Biochemist: The target is a bacterial DUF4433 domain-containing protein: MTPRLFHVSENAGIARFDPRPSPSTDAGVIGTAVWALAEPFLPNYLLPRDCPRICFRAKDSTTERDRERFLGAARHVVAFEAAWLDQVRSARLALYEMPPETFTDALPEAGYWISRESVTPLGMTRIDDCLAALTAAGAEVRVVQDFWPLCDAVAGSSLRFSIIRKGNAAPRKA

The starting minibinder is: MDEGEEAFVQMLMDEYFNGGDDDILVSRDELEAVMKVVRDFYRRLGREIVFKEYKNENGVVIKVEYRIVN

Here is the predicted structure of the unmutated complex.
Amino acid sequence: MTPRLFHVSENAGIARFDPRPSPSTDAGVIGTAVWALAEPFLPNYLLPRDCPRICFRAKDSTTERDRERFLGAARHVVAFEAAWLDQVRSARLALYEMPPETFTDALPEAGYWISRESVTPLGMTRIDDCLAALTAAGAEVRVVQDFWPLCDAVAGSSLRFSIIRKGNAAPRKA
Amino acid sequence: MDEGEEAFVQMLMDEYFNGGDDDILVSRDELEAVMKVVRDFYRRLGREIVFKEYKNENGVVIKVEYRIVN
């Protein structure tokens, strides 16, 4: 069964998603696509676009030690810096559910589906409380004082992880 | 060549490799899948793309850059 598909945007006014050309003007290469996230990956994106985040869950090869160390009872963790908490709490996002008919599963490992045709969303839900949306989507939210110790630990682990916008995190401490 | 695939490949490259703003780090299986999709696309165009992984002192990949070659 095809998973539910979503697109998260800070723009609540999107009536239709149109494929658009690549910004490249190379004469031999022009392309367009509409993309969506499969539902299990949605929590990774329920934060302001620029918020640095450490997202992780188990995969089949995850060791028992890493499951216990990083997850405990959690099935999916989304962590971000305490310095971003005010922005996260004030953020407004639009969650578009996408009809699956023209989408193909282009990158299963990241949950990316693409449509080569224009897509009208099935509906839009406003997200005025990212923390509530994250927990409703099944994520354990962790607010950390220092991004980098958890980032480094997760990056060296056997987990499935995505560390997004890490260049926006506070600088490493000396 | 599939226009939808090209746009998707460009999105992947922007997200995973090109921007400081899009500075992402993912588990090895996801990174390899992204690299494969991108590399396979360029090979169908008769081009090669090479990736350069940057590692910290513990051997953890912290950044990936690319270069499209002949």
């Amino acid at each position: 069964m095809t998973p539910r598909l979503f697109h998260v945007s800070e723009n609540a006014g999107i009536a239709r998603f149109d494929p658009r050309p690549s910004p490249s003007t190379d004469a031999g290469v022009i392309g367009t696509a509409v993309w969506a996230l499969a539902e299990p990956f949605l929590p990774n994106y329920l934060l302001p676009r620029d918020c640095p985040r450490i997202c992780f869950r188990a995969k089949d090869s995850t060791t028992e030690r890493d499951r216990e160390r990083f997850l405990g009872a959690a099935r999916h963790v989304v962590a971000f810096e305490a310095a971003w908490l005010d922005q996260v709490r004030s953020a407004r996002l639009a969650l578009y559910e996408m009809p699956p008919e023209t989408f193909t599963d282009a990158l299963p490992e990241a949950g990316y589906w693409i449509s080569r045709e224009s897509v009208t969303p099935l509906g839009m839900t406003r997200i005025d409380d990212c923390l509530a949306a994250l927990t409703a989507a099944g994520a354990e939210v962790r607010v950390v004082q220092d991004f980098w110790p958890l980032c480094d630990a997760v990056a060296g682990s056997s987990l499935r992880f995505s560390i997004i916008r890490k260049g926006n995190a506070a600088p490493r401490k000396a | 060549m599939d226009e939808g695939e090209e746009a998707f490949v460009q999105m992947l490259m922007d997200e995973y490799f090109n921007g400081g703003d899009d500075d992402i780090l993912v588990s090895r299986d996801e990174l390899e899948a992204v690299m494969k999709v991108v590399r396979d696309f360029y090979r169908r165009l008769g081009r090669e793309i090479v990736f350069k992984e940057y590692k910290n002192e513990n051997g953890v990949v912290i950044k990936v850059e690319y270069r499209i070659v002949n």

Structural biologist: Every structure and outcome here is a model's prediction, not a laboratory measurement.

Biochemist: What comes of A7K, D22E and L25N? Binder Ala7, in the first helix, rests against target Gly31, Thr32 and Ala33. In the following loop, Asp22 grazes target Arg165, while Leu25 lies against target Ile163 and Lys166.

Structural biologist: Predicted binding is much weaker. Lys7 trades its packing for a hydrogen bond to target Gly31, Glu22 changes little, and Asn25 keeps its contacts and hydrogen-bonds to target Lys166. Lysine may fit poorly, or asparagine may be too polar, but neither is tested alone.

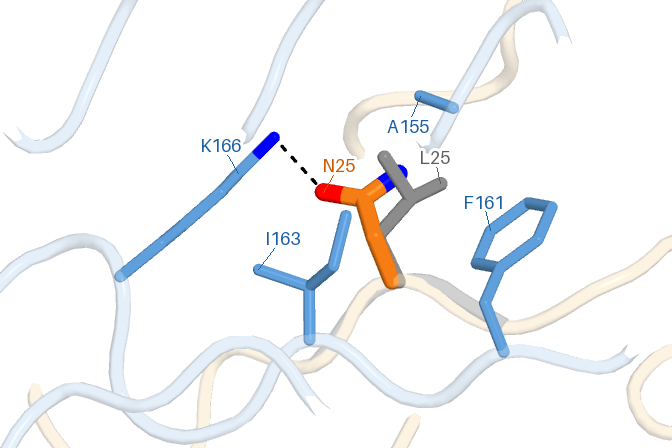
L25N near target Ile163 and Lys166, with the old side chain gray, the new one orange and target residues blue. Throughout, dashed lines are the polar contacts of just the one model drawn; the text follows the consensus of the predictions, so the two can differ.

Biochemist: And M11F with S27D? Binder Met11 touches target Trp35 and Tyr112, and Ser27, in the loop, hydrogen-bonds to the backbone of target Phe161 beside Arg160.

Structural biologist: The pair is computed to be favorable, and this variant becomes the working design. Phe11 meets the same aromatic residues, while Asp27 keeps the hydrogen bonding and adds a salt bridge to target Lys59. Ring packing, charge pairing or both could be responsible.

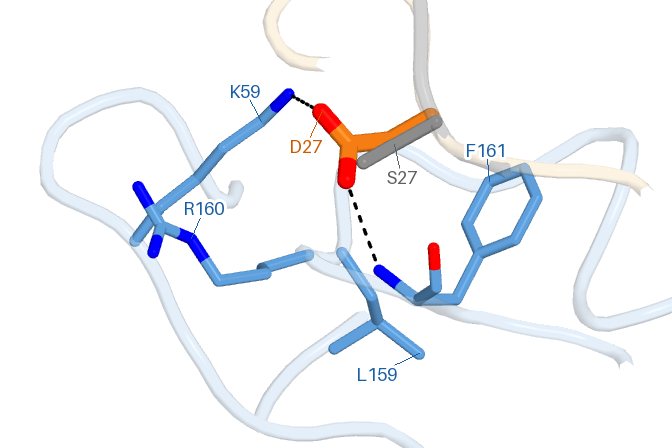
S27D beside target Lys59, Arg160 and Phe161.

Biochemist: What about A7S, Y16L and D27Q? Binder Ala7 contacts target Thr32, Tyr16 brushes target Ala110 and Tyr112, and Asp27 holds that salt bridge.

Structural biologist: This variant is far less likely to bind, by the model. It has no reliable placement, so there are no contacts to interpret. Losing the charge facing target Lys59 may contribute.

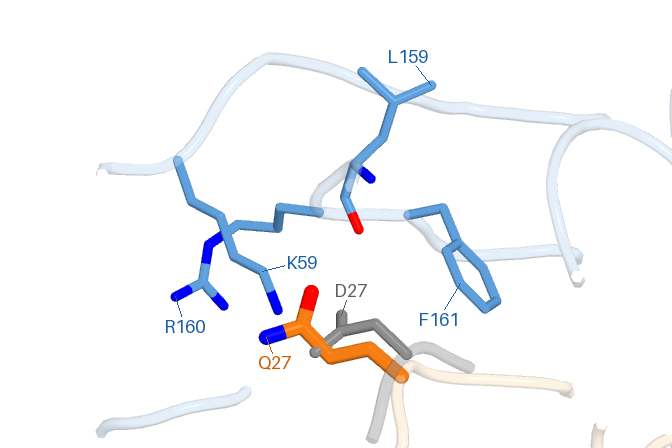
D27Q with target Lys59, Arg160 and Phe161.

Biochemist: How do G4L, F11I and D22G fare? Binder Gly4 has no stable partner, Phe11 meets target Trp35 and Tyr112, and Asp22 has a backbone hydrogen bond with target Lys166.

Structural biologist: Predicted binding is about the same, so the working design stays. Leu4 reaches target Ala33, Ile114, Ser115 and Arg116, but Ile11 loses its aromatic neighbors and Gly22 its bond. Gains and losses may cancel.

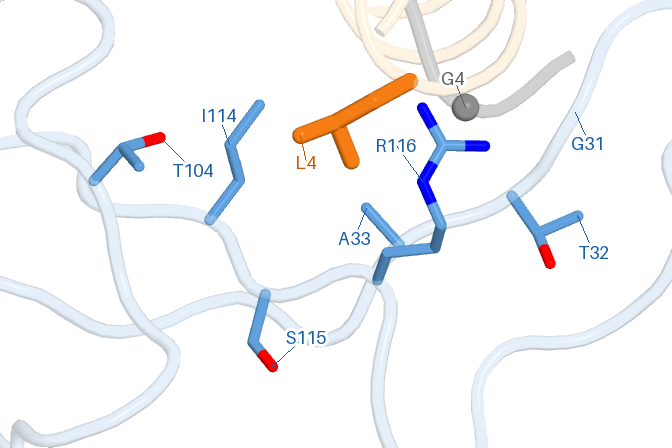
G4L near target Ala33, Ile114, Ser115 and Arg116.

Biochemist: Take Y16I, L25M and E30Y. Binder Tyr16 skims target Ala110 and Tyr112, and Leu25 contacts target Ile163 and Lys166. Glu30, in the second helix, touches target Glu109 and Ala110 and hydrogen-bonds to Ser162.

Structural biologist: Together they are expected to hurt. Met25 preserves the leucine's contacts, but Ile16 falls out of touch and Tyr30 lacks the bond to target Ser162. Either loss could matter.

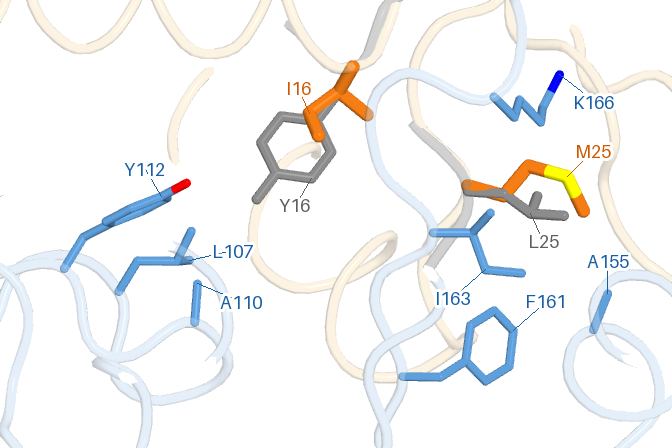
L25M and Y16I with target Ala110, Tyr112, Ile163 and Lys166.

Biochemist: What if F8N accompanies D27S? Binder Phe8, in the first helix, sits among target Trp35, Ala106, Tyr112 and Ile114, and Asp27 pairs with target Lys59.

Structural biologist: That is computed to be unfavorable. The binder shifts, Asn8 loses target Trp35 and Tyr112, and Ser27 gives up the salt bridge. A small polar side chain probably suits this hydrophobic patch poorly, though the lost charge could also explain it.

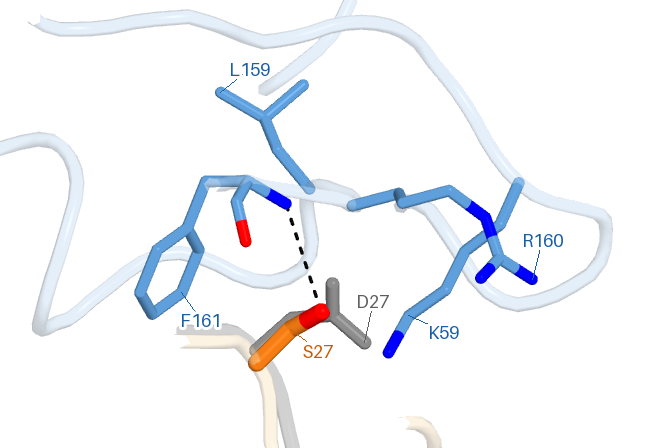
D27S next to target Lys59, Arg160 and Phe161.

Biochemist: And E3A, E30F and A33L? Binder Glu3 has no lasting contact, Glu30 bonds to target Ser162, and Ala33, in the second helix, touches target Glu109.

Structural biologist: Predicted binding is weaker. Ala3 grazes target Gly31 and Thr32, Phe30 lies against target Ala110 and Tyr112 without the hydrogen bond, and Leu33 adds target Leu107. The binder moves, perhaps to accommodate the bulk, and its Phe8 leaves target Trp35.

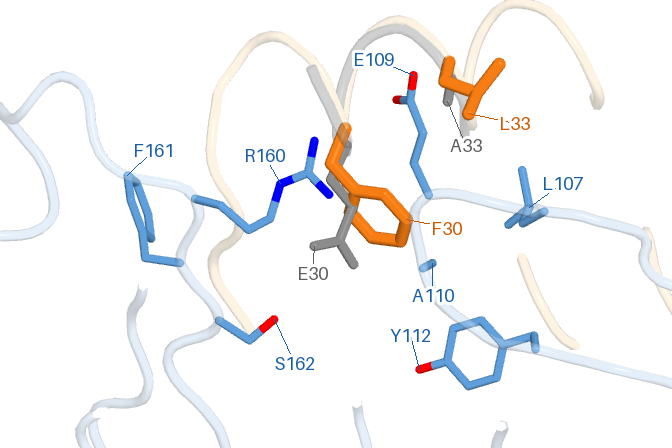
E30F and A33L near target Leu107, Glu109, Ala110 and Tyr112.

Biochemist: What does D14Y do alone? Binder Asp14, in the first helix, has no consistent partner.

Structural biologist: It is expected to make little difference and is not kept. Tyr14 finds no steady contact either, which probably explains why.

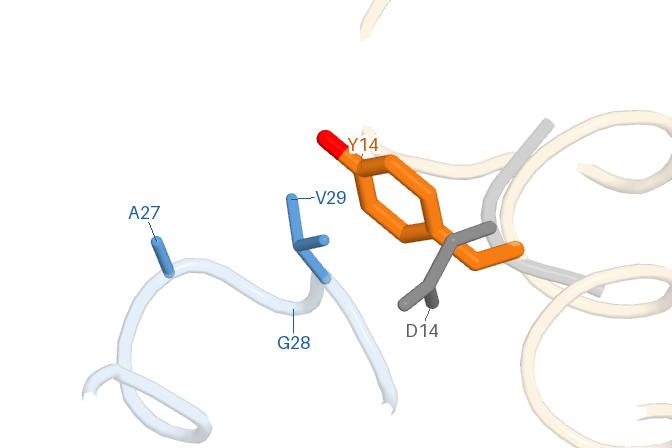
D14Y with target Ala27, Gly28 and Val29.

Biochemist: And V26S? Binder Val26, in the loop, rests against target Ser162.

Structural biologist: The model rates this variant more likely to bind, and it becomes the working design. Ser26 only brushes target Phe161 and Ser162, so its own contacts don't explain the gain. The loop may settle differently, since backbone bonding shifts from binder Asp23 to Asp21, which engages target Lys166 and Gly167.

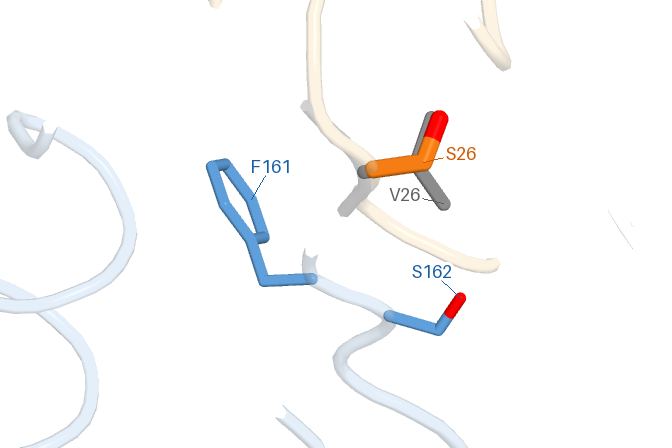
V26S beside target Phe161 and Ser162.

Biochemist: How about L25I with E30S? Binder Leu25 contacts target Ile163 and Lys166, while Glu30 touches target Ala110 and bonds to Ser162.

Structural biologist: Predicted binding is essentially unchanged, and neither swap is kept. Ile25 retains the leucine's contacts, and Ser30 hydrogen-bonds to target Arg160 instead. The Ser162 bond thus seems replaceable, at least by another polar contact.

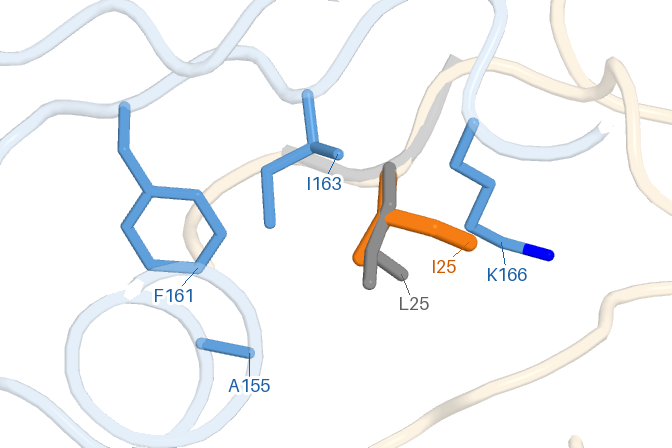
L25I near target Ile163 and Lys166.

Biochemist: Consider D21Y and D29E. Binder Asp21 makes those backbone bonds with target Lys166 and Gly167, and Asp29, in the second helix, forms a salt bridge with target Lys59.

Structural biologist: They are expected to hurt. Tyr21 loses the bond to target Gly167, and Glu29 touches target Lys59 without the salt bridge. The longer acid may misplace its charge, although either swap could be at fault.

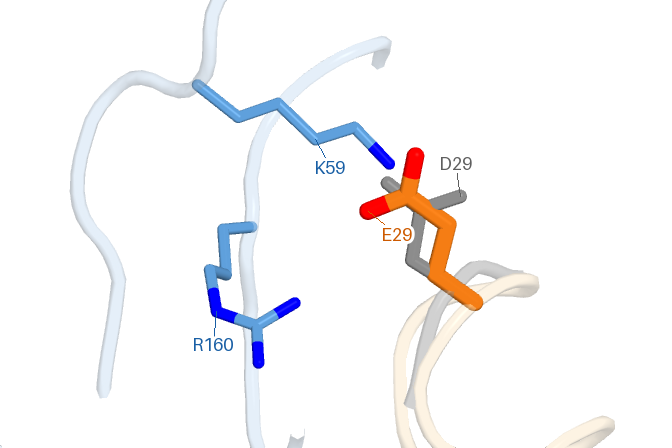
D29E with target Lys59 and Arg160.

Biochemist: What happens with E6K, D14Y and I68E? Binder Glu6 and Asp14, in the first helix, and Ile68, in the second strand, all lack steady target contacts.

Structural biologist: Predicted binding is stronger, and all three enter the working design. Lys6 lies along target Val29, Ile30 and Gly31, Tyr14 now reaches target Pro23, and Glu68 makes no stable contact. Binder Glu3 and Gln10 also engage this target loop. Broader coverage may be the reason, but no single swap can take the credit, and D14Y alone was neutral.

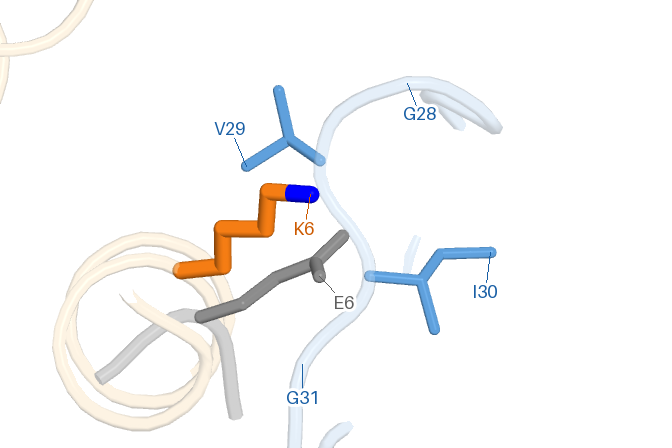
E6K alongside target Val29, Ile30 and Gly31.

Biochemist: And E15M? Binder Glu15, in the first helix, forms a salt bridge with target Arg165.

Structural biologist: The swap is computed to be unfavorable. Met15 holds no contact, and binder Asp22 takes over the arginine as the loop loses its bonds to target Gly167. The glutamate's charge probably helps keep this region organized.

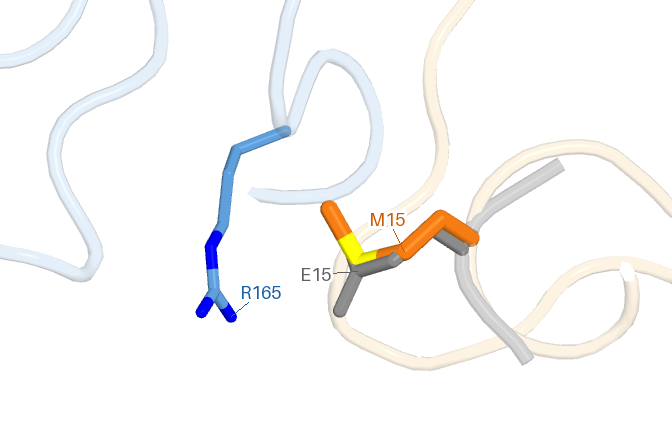
E15M near target Arg165.

Biochemist: What of V34I and F41L, in the binder's second helix? Val34 grazes target Leu107, and Phe41 touches target Val29.

Structural biologist: They are computed to be about neutral, so the working design stands. Ile34 sits more fully against target Leu107, while Leu41 loses target Val29, possibly an even trade.

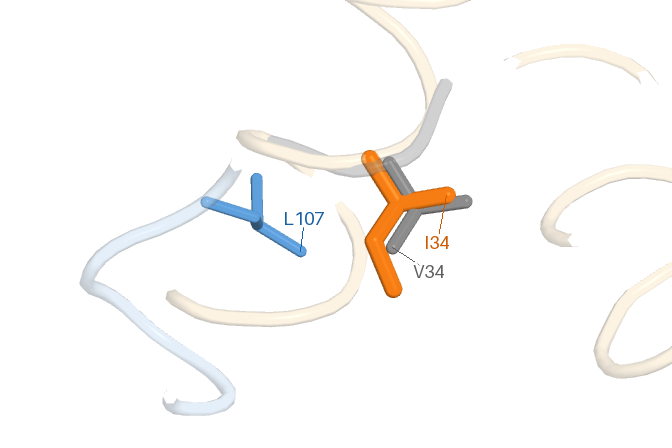
V34I beside target Leu107.

Biochemist: Suppose the swaps are A7T, F11I and D22L. Binder Ala7 rests on target Gly31, Thr32 and Ala33, Phe11 meets target Trp35 and Tyr112, and Asp22 bonds to the backbone of target Gly167.

Structural biologist: They are expected to hurt badly. Thr7 adds hydrogen bonds to target Gly31 and Thr32, Ile11 retains only target Trp35, and Leu22 moves to target Ile164 and Arg165. F11I also appeared in a neutral variant, whereas every variant replacing Ala7 fares much worse. That suggests a tight space there, though those swaps never come alone.

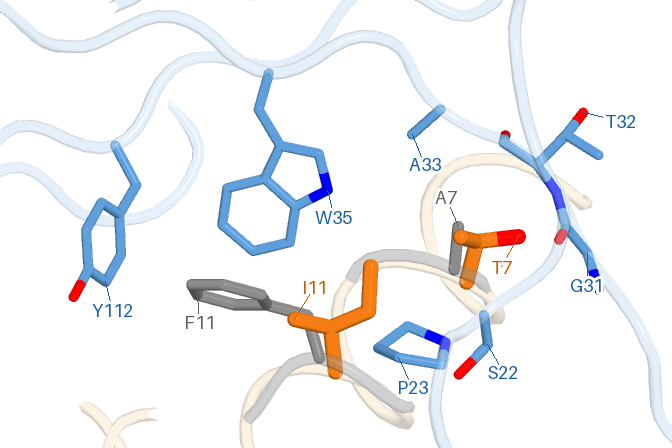
A7T and F11I near target Gly31, Thr32, Trp35 and Tyr112.

Biochemist: And L12P, E30K and R47E? Binder Leu12 contacts target Tyr112, Glu30 bonds to target Ser162, and Arg47, in a later loop, pairs with target Asp26.

Structural biologist: Predicted binding is far weaker, and the model cannot place the binder with confidence. Proline may disrupt the first helix, and the charge reversals could bring repulsion from target Arg160 and Asp26, but the causes can't be separated.

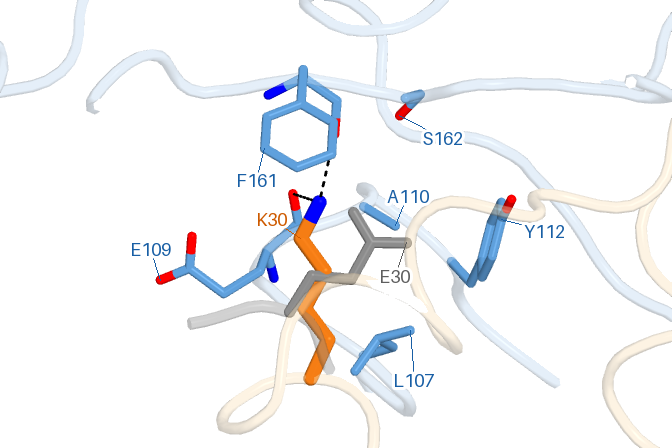
E30K with target Glu109, Ala110 and Ser162.

Biochemist: What does I62W bring? Binder Ile62, in the second strand, just reaches target Lys166.

Structural biologist: The variant is about as likely to bind, by the model, and is set aside. Trp62 spreads over target Trp148, Cys151, Asp152, Ala155 and Lys166. The contacts don't explain why that extra coverage gains nothing.

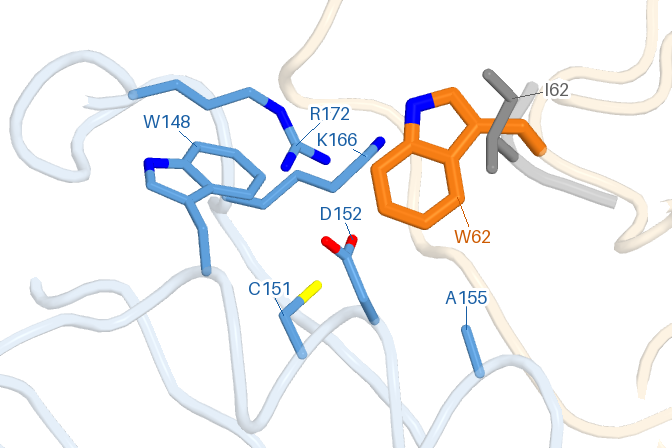
I62W against target Trp148, Cys151, Asp152, Ala155 and Lys166.

Biochemist: Which design is best overall?

Structural biologist: The one carrying E6K, M11F, D14Y, V26S, S27D and I68E. Its predicted binding is much stronger than the starting design's, and its interface is modelled with confidence: MDEGEKAFVQFLMYEYFNGGDDDILSDRDELEAVMKVVRDFYRRLGREIVFKEYKNENGVVIKVEYREVN

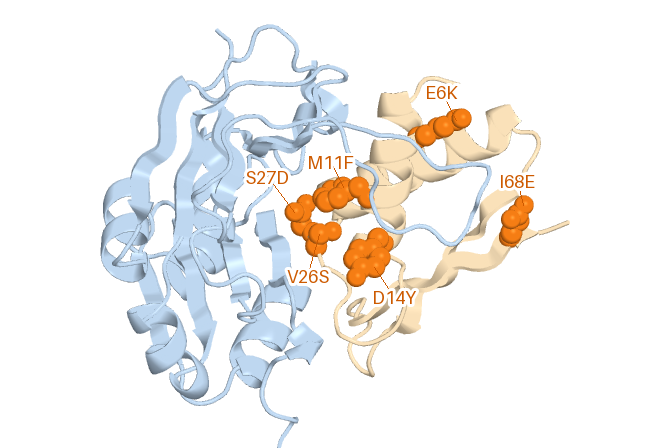
The final complex, with the target pale blue, the binder pale orange and side chains that differ from the start as orange spheres.

Biochemist: So what does this target want from a binder?

Structural biologist: The predictions favor aromatic residues at binder positions 8 and 11 against target Trp35 and Tyr112, with Leu12 and Tyr16 alongside. They favor a small Ala7, with Lys6, Gln10 and Tyr14 covering the target loop from Pro23 to Gly31. The binder's own loop does well with backbone bonds to target Phe161, Ile163 and Gly167, leucine or isoleucine at 25 and serine at 26.

Charge pairing is favored too: binder Glu15 with target Arg165, Asp27 and Asp29 with target Lys59, and Arg47 with target Asp26. Binder position 30 seems to suit glutamate or serine.

The predictions argue against removing or reversing those charges, enlarging position 7, putting aromatics at 30 or putting proline in the first helix. Most of this evidence comes from combined swaps, with the most direct support for Ser26 and Glu15. Extra contact alone does not ensure stronger predicted binding.